Side-chain preferences of a minibinder for thiamine diphosphokinase

The target was a thiamine diphosphokinase from an unclassified Chloroflexota bacterium, possibly a single domain of the enzyme.

Target sequence: MHLLVGDLDSLPLADAAALAAEQVPIRRVPAEKDDTDLELALAYALADGPGPVIICGALGGRTDHLLANVLLLARPDLAGRDIVLADAAETVRLLIAPRPDGGPAQAALPGAAGDPLTLLPLGADAEGVSTAGLYYPLADETLHEGRARGVSNVFTEARAHVTLRRGRLLLIHTAA

Starting binder sequence: METLEEQLEKNAKIINKYIKKNGRPGKFIIILMIDGDPHILRLSSSDDDDDDDDKFSLDELKYLINKILR

Computed backbone of the complex, before any changes:
Amino acid sequence: MHLLVGDLDSLPLADAAALAAEQVPIRRVPAEKDDTDLELALAYALADGPGPVIICGALGGRTDHLLANVLLLARPDLAGRDIVLADAAETVRLLIAPRPDGGPAQAALPGAAGDPLTLLPLGADAEGVSTAGLYYPLADETLHEGRARGVSNVFTEARAHVTLRRGRLLLIHTAA
Amino acid sequence: METLEEQLEKNAKIINKYIKKNGRPGKFIIILMIDGDPHILRLSSSDDDDDDDDKFSLDELKYLINKILR
């Protein structure tokens, strides 16, 4: 695991890299256990602060790694955090509800009309699913784990909204 | 089969696309999985935001990513 800290807004690239090297040492973590390595990196990110976390390169290649990475997002201590797995064509998010404050989980997803959006319950039924900006509207509906009903949807606007009252709901957004 | 340069370019484009869609957060973390290894890029920006510079330069991202691979 390697860490670089920088502020890109106000510094030339060389200066930003020099400052980052001075502030935080680079640490190498051996690549012995893929799931363990990402889990350690995510723990660092969660401890760093409440800001968003973007994970790149975790969606390609082997199915076993893909599934392990997606299931890692289901940890209860990630409820309320903004974590996204991203590649060139897709983003994957997991809503976990209720939030730590007891309220529903929600996502506002920027996109384009015609973009596919998959809503997939994970580990249990997803209760209280409501959507806006999607072709198949859902209004306080239960999506059952292991069933295809309600799973596939598509953006009708430049934004979609998804609310979840209880459970875990995987959101897979494919951009054209 | 991807070269390091191809991986750098691909990852920089993914990050740039995400920021263009979602806006530039004041502080965020990018975890890059390169050849199975996580590389953490911790980024922040000042409160004095410039609307014309809402995304990373492709060259800047490639340079930063290459630095963490050393």

The site comprised the target strands Leu4–Asp7 and Val53–Cys56, the helix bearing Leu38, Ala41, Tyr44 and Asp48, and a patch around Val84 and Ala86. Each of the 70-residue binder's two strands paired with a target strand, and its first helix covered the patch. All structures and changes in binding described here were predicted, not measured. Each trial mutated the parent sequence, the best binder up to that point.

If tested, G36N was expected to come out about level with the parent sequence. The binder's loop residue Gly36 had no stable contact, whereas asparagine reached target His65. Binder Ser45 meanwhile lost its hydrogen bond to target Asp9, and the mutation was not kept.

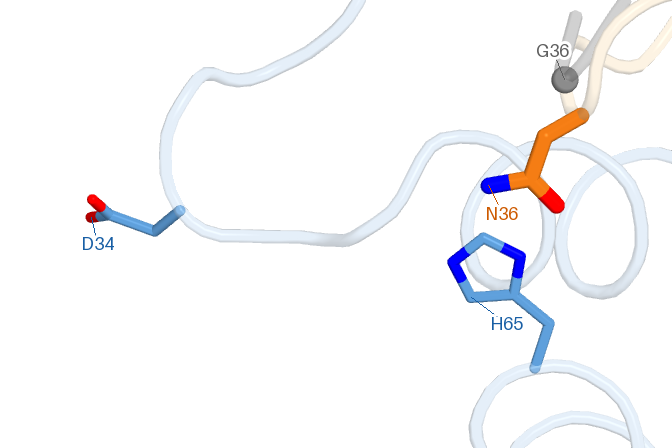
G36N beside target Asp34 and His65, with the old side chain gray, the new one orange and target residues blue. These views use one predicted model apiece and draw its polar contacts as dashes; the text goes by what most predictions agree on, which may be fewer bonds.

Given K17W + G36H + I40L, the model expected diminished binding. In the first helix, tryptophan traded a hydrogen bond to the backbone of target Ala88 for contact with Thr91 and Ala175, while the loop histidine met target Asp34 and His65. In the second strand, Leu40 lacked isoleucine's backbone bonds to target His2 and Leu4. This lost pairing was a plausible cause, though not an isolated one.

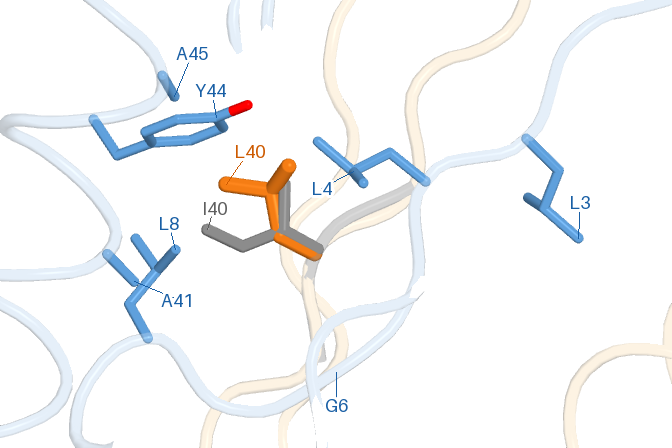
I40L with target Leu3, Leu4, Ala41, Tyr44 and Ala45.

The I40Q variant, set against the parent sequence, was predicted to be a weaker binder. Ile40 had lain among target Met1, Leu3, Ala41 and Tyr44. Glutamine touched only Ala45, the backbone pairing at this position disappeared, and the binder moved. A polar amide probably suited this hydrophobic surface poorly.

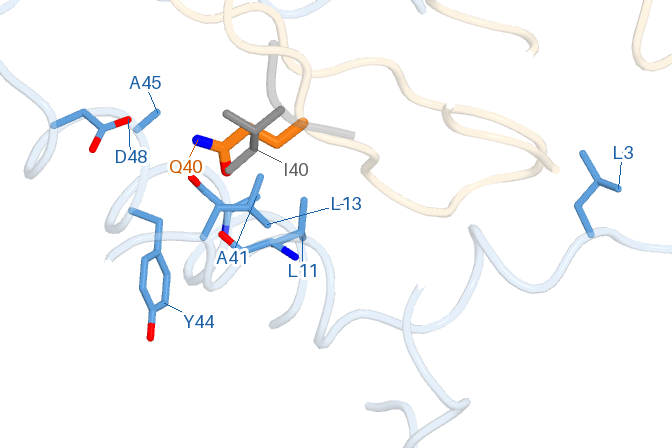
I40Q with target Leu3, Ala41, Tyr44 and Ala45.

Upon K67R, the modelled complex formed about as readily as before. Lysine, in the binder's second helix, had grazed target Ile26, and arginine only brushed Ala16, Ala17 and Ala21. Keeping the charge at so peripheral a position apparently mattered little, and the parent sequence stood.

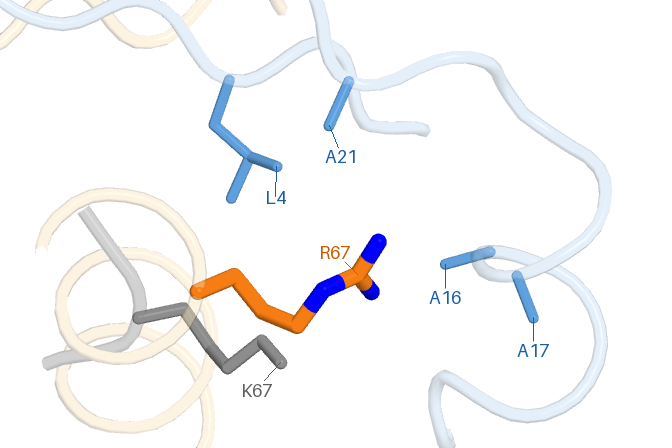
K67R near target Ala16, Ala17 and Ala21.

In silico, I15T + P25A + I40V lowered affinity for the target. Threonine, like isoleucine, only skimmed target Cys56, and alanine lost the loop proline's contact with target Pro52. Valine preserved the strand pairing but no longer reached target Met1. Smaller side chains may have filled the interface less well, although their effects could not be separated.

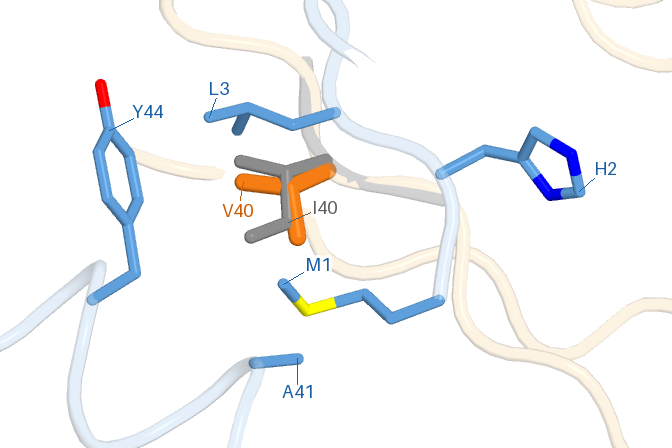
I40V with target Met1, His2, Leu3, Ala41 and Tyr44.

The combination I30N + D37Q + E60A was expected to fall behind the parent sequence. Asparagine gave up the first strand's hydrophobic contact with target Ile54, and alanine lost a contact with target Leu13. Glutamine removed the like-charge pairing of binder Asp37 with target Asp37, but the binder adopted a different orientation, and any benefit was hidden.

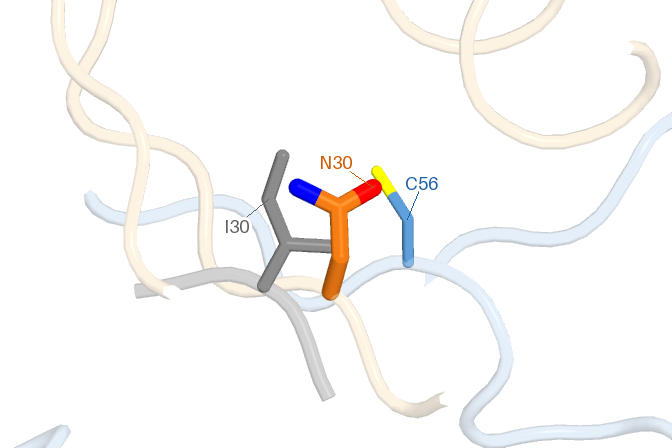
I30N near target Cys56, with the old binder overlaid on the new pose.

For I14E + D37K + R42K, the model anticipated diminished binding. No reliable placement was found, so the new contacts were unknown. Binder Ile14 had rested against target Cys56, Ala86 and Asp87, where glutamate might be repelled, and binder Arg42 had formed a salt bridge with target Asp48. Lys37 offered a charge complementary to target Asp37 but did not rescue the set.

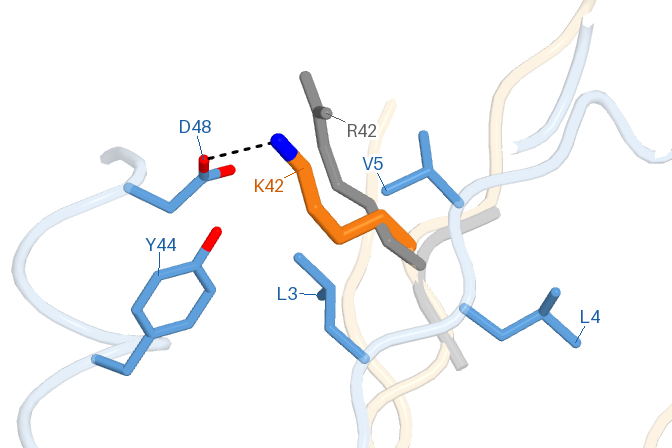
R42K with target Leu4, Val5, Tyr44 and Asp48.

The M33R + Y63N + R70Q variant was computed to bind more weakly. Met33, in the binder's first strand, had lain against target Leu38, Gly57 and Ala58 and paired with the Cys56 backbone. Arginine instead hydrogen-bonded to target His65, and the binder shifted. Asn63 lost tyrosine's contact with target Ala17, while position 70 remained unengaged. Placing a charge in methionine's nonpolar niche was a likely, unproven, cost.

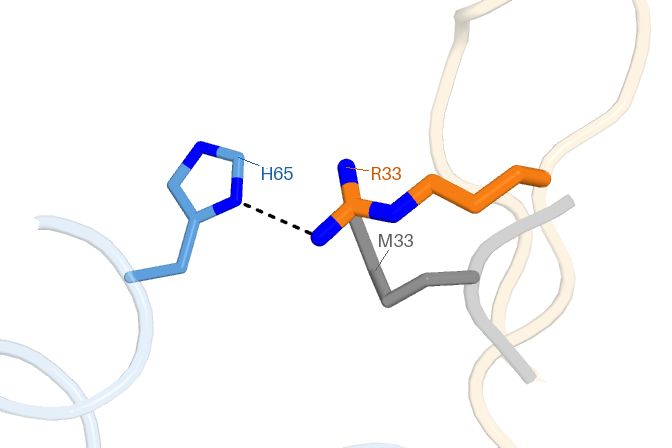
M33R near target His65, with the old binder overlaid on the new pose.

With L32F, the predicted complex formed about as readily. Leucine in the first strand had rested on target Cys56, which phenylalanine only grazed. The larger ring seemed tolerated without adding anything, and it was not retained.

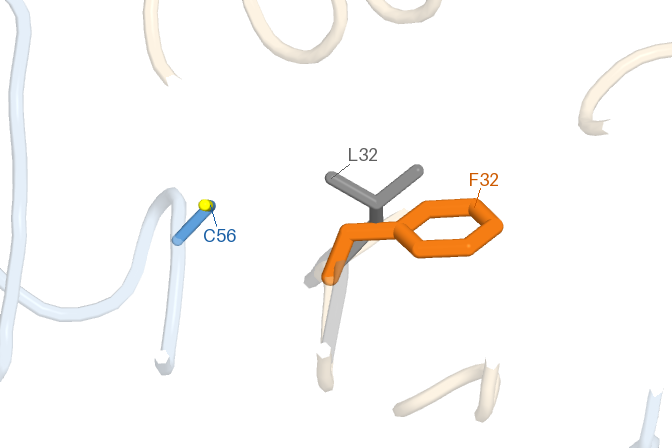
L32F beside target Cys56.

In silico, N22H + I31A + I68L reduced affinity. Histidine kept asparagine's contact with target Pro110, while Leu68 left target Leu4 and made a backbone hydrogen bond to Arg28. Binder Ile31 had nestled among target Leu38, Ala41, Val53 and Ile55, but alanine retained only the backbone bond to Cys56. Emptying that hydrophobic pocket was the most plausible explanation.

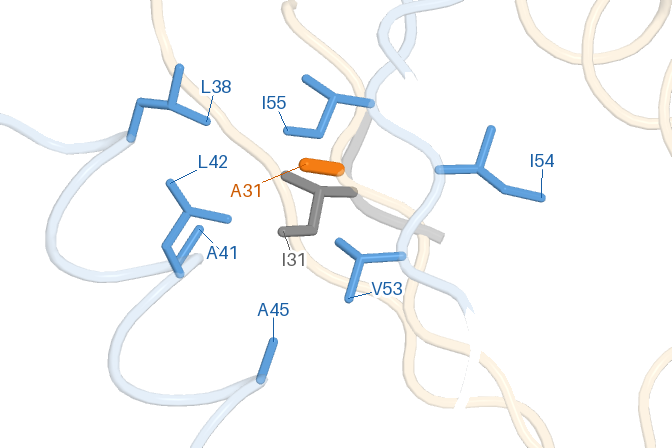
I31A with target Leu38, Ala41, Val53, Ile54 and Ile55.

If tested, F28Y was expected to come out far ahead, and it became the parent sequence. Both rings lay against target Pro52 and Ile54, so the local contacts did not explain the gain. Elsewhere the first helix resettled: binder Ile14, Ile15 and Tyr18 gained target Ala88, Cys56 and Thr91, respectively. Ile14 left Cys56, and the bonds from binder Lys17 and Arg24 to target Ala88 and Asp9 were lost. The added hydroxyl may have acted indirectly through this seating.

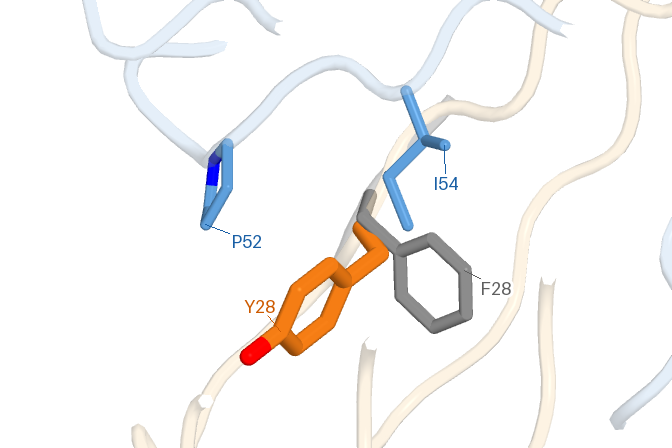
F28Y against target Pro52 and Ile54.

Given I14T + P38Y + L64E, the model expected greatly diminished binding. Threonine lost isoleucine's contact with target Ala88, and glutamate abandoned leucine's contacts with target Gly6 and Leu8 for the fringe of Asp7. At the start of the second strand, tyrosine exchanged target Ala41 for Leu38. The binder shifted, perhaps through added bulk together with polar groups at hydrophobic contacts.

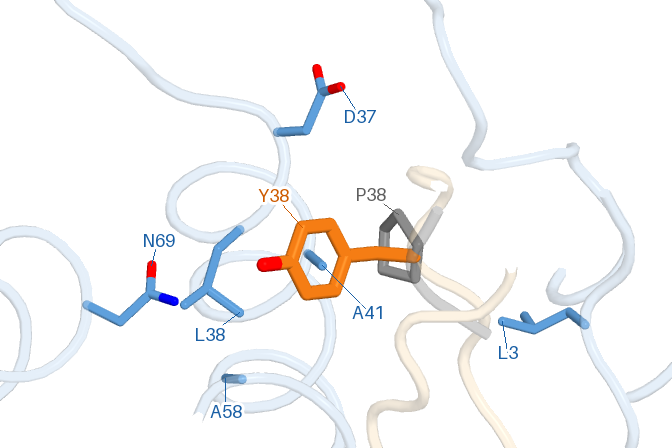
P38Y with target Asp37, Leu38 and Ala41.

The L32F + M33I + P38Y variant was a weaker binder in the prediction. Position 32 still only skimmed target Cys56, but Ile33 lost methionine's contact with target Leu38 and its backbone bond to Cys56. Tyr38 added contact with Leu38, and the binder moved. Since L32F had been neutral earlier, the other mutations were the likelier causes.

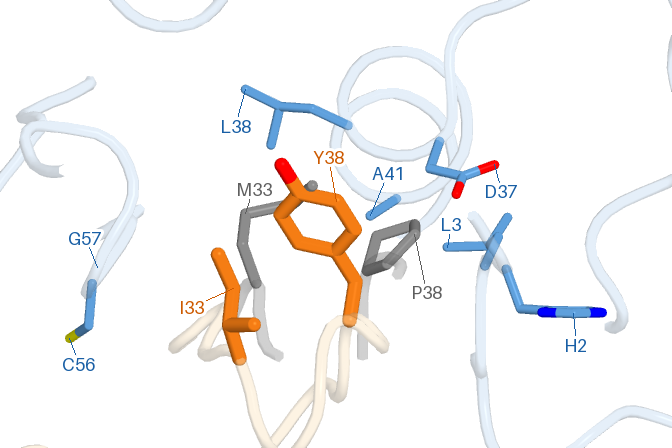
P38Y and M33I with target Asp37, Leu38, Ala41, Cys56 and Gly57.

Upon P38Y alone, the modelled complex formed less readily. Tyrosine kept proline's contacts with target Asp37 and Ala41 and added Met1 and Leu38. However, the binder shifted, and its Ile15 and Tyr18 lost target Cys56 and Thr91. The bulky ring apparently gained local contact at the expense of the overall fit.

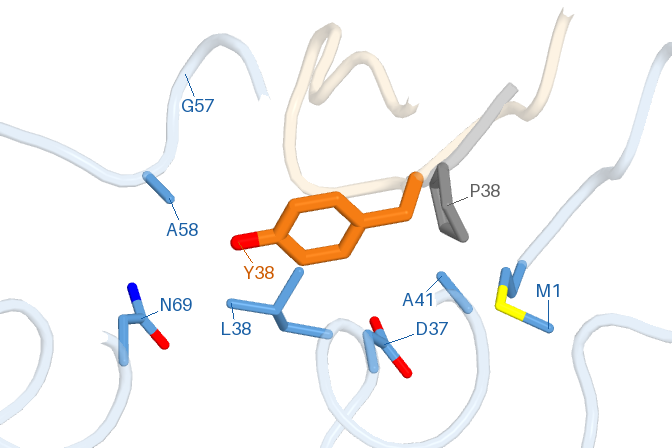
P38Y with target Met1, Asp37, Leu38 and Ala41.

In silico, Y18F + P38Y + S46P lowered affinity sharply. Phe18 stayed on target Ile54 and Val84 but lost Thr91 and tyrosine's hydrogen bond to Arg93. Tyr38 gained a backbone bond to target Leu4 in another shifted complex, while loop position 46 remained unengaged. The drop exceeded that of P38Y alone, suggesting a role for the Tyr18 hydroxyl, though the new proline could also have contributed.

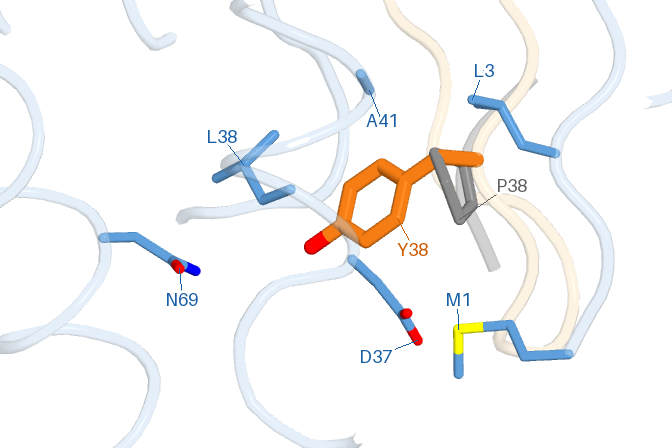
P38Y with target Leu3, Asp37, Leu38 and Ala41.

The combination I29K + H39F + D53E was expected to come out ahead, and it became the parent sequence. Lys29 preserved isoleucine's contacts with target Ala45 and Asp48 and its backbone pairing with Pro52 and Ile54. Its charge may have complemented Asp48, although no salt bridge appeared. In the second strand, Phe39 rested on target Leu4, which histidine had only grazed, while loop position 53 stayed clear of the target. No mutation could be credited individually.

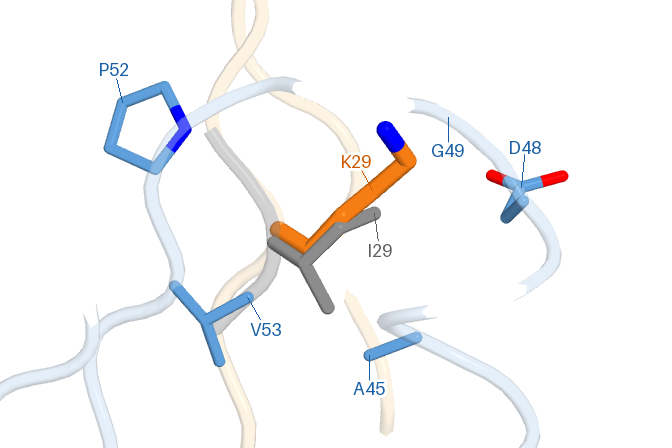
I29K with target Ala45, Asp48, Pro52 and Val53.

The best design overall carried F28Y + I29K + H39F + D53E and was predicted to bind far better than the starting binder, with a confidently modelled interface.

Final binder sequence: METLEEQLEKNAKIINKYIKKNGRPGKYKIILMIDGDPFILRLSSSDDDDDDEDKFSLDELKYLINKILR

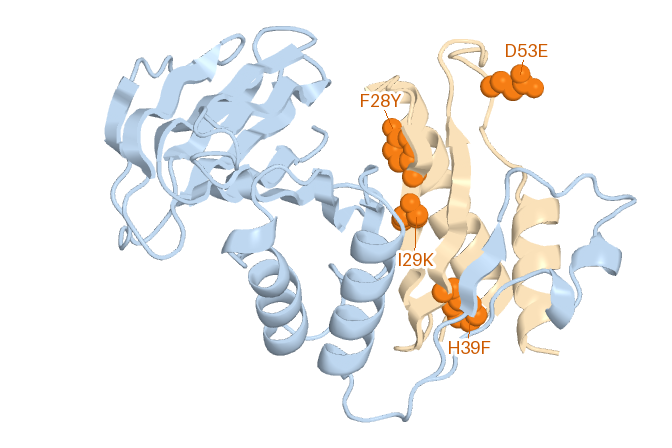
The final complex, with the target pale blue, the binder pale orange and side chains differing from the start as orange spheres.

The predictions favored a binder that paired with both target strands and filled the adjacent hydrophobic surfaces without being displaced. Single mutations most clearly supported tyrosine at binder position 28, against target Pro52 and Ile54, compact proline rather than tyrosine at 38, and isoleucine rather than glutamine at 40. Combined mutations suggested keeping the binder's hydrophobic Ile14, Ile30, Ile31, Met33 and Leu64, along with Tyr18 to bond with target Arg93 and Arg42 to bridge target Asp48. Lysine at 29 and phenylalanine at 39 were favored as part of a set. The changes to avoid were polar or charged groups at the hydrophobic contacts, a small residue in the Ile31 pocket, and bulk that added contacts while disturbing the strands or the first helix.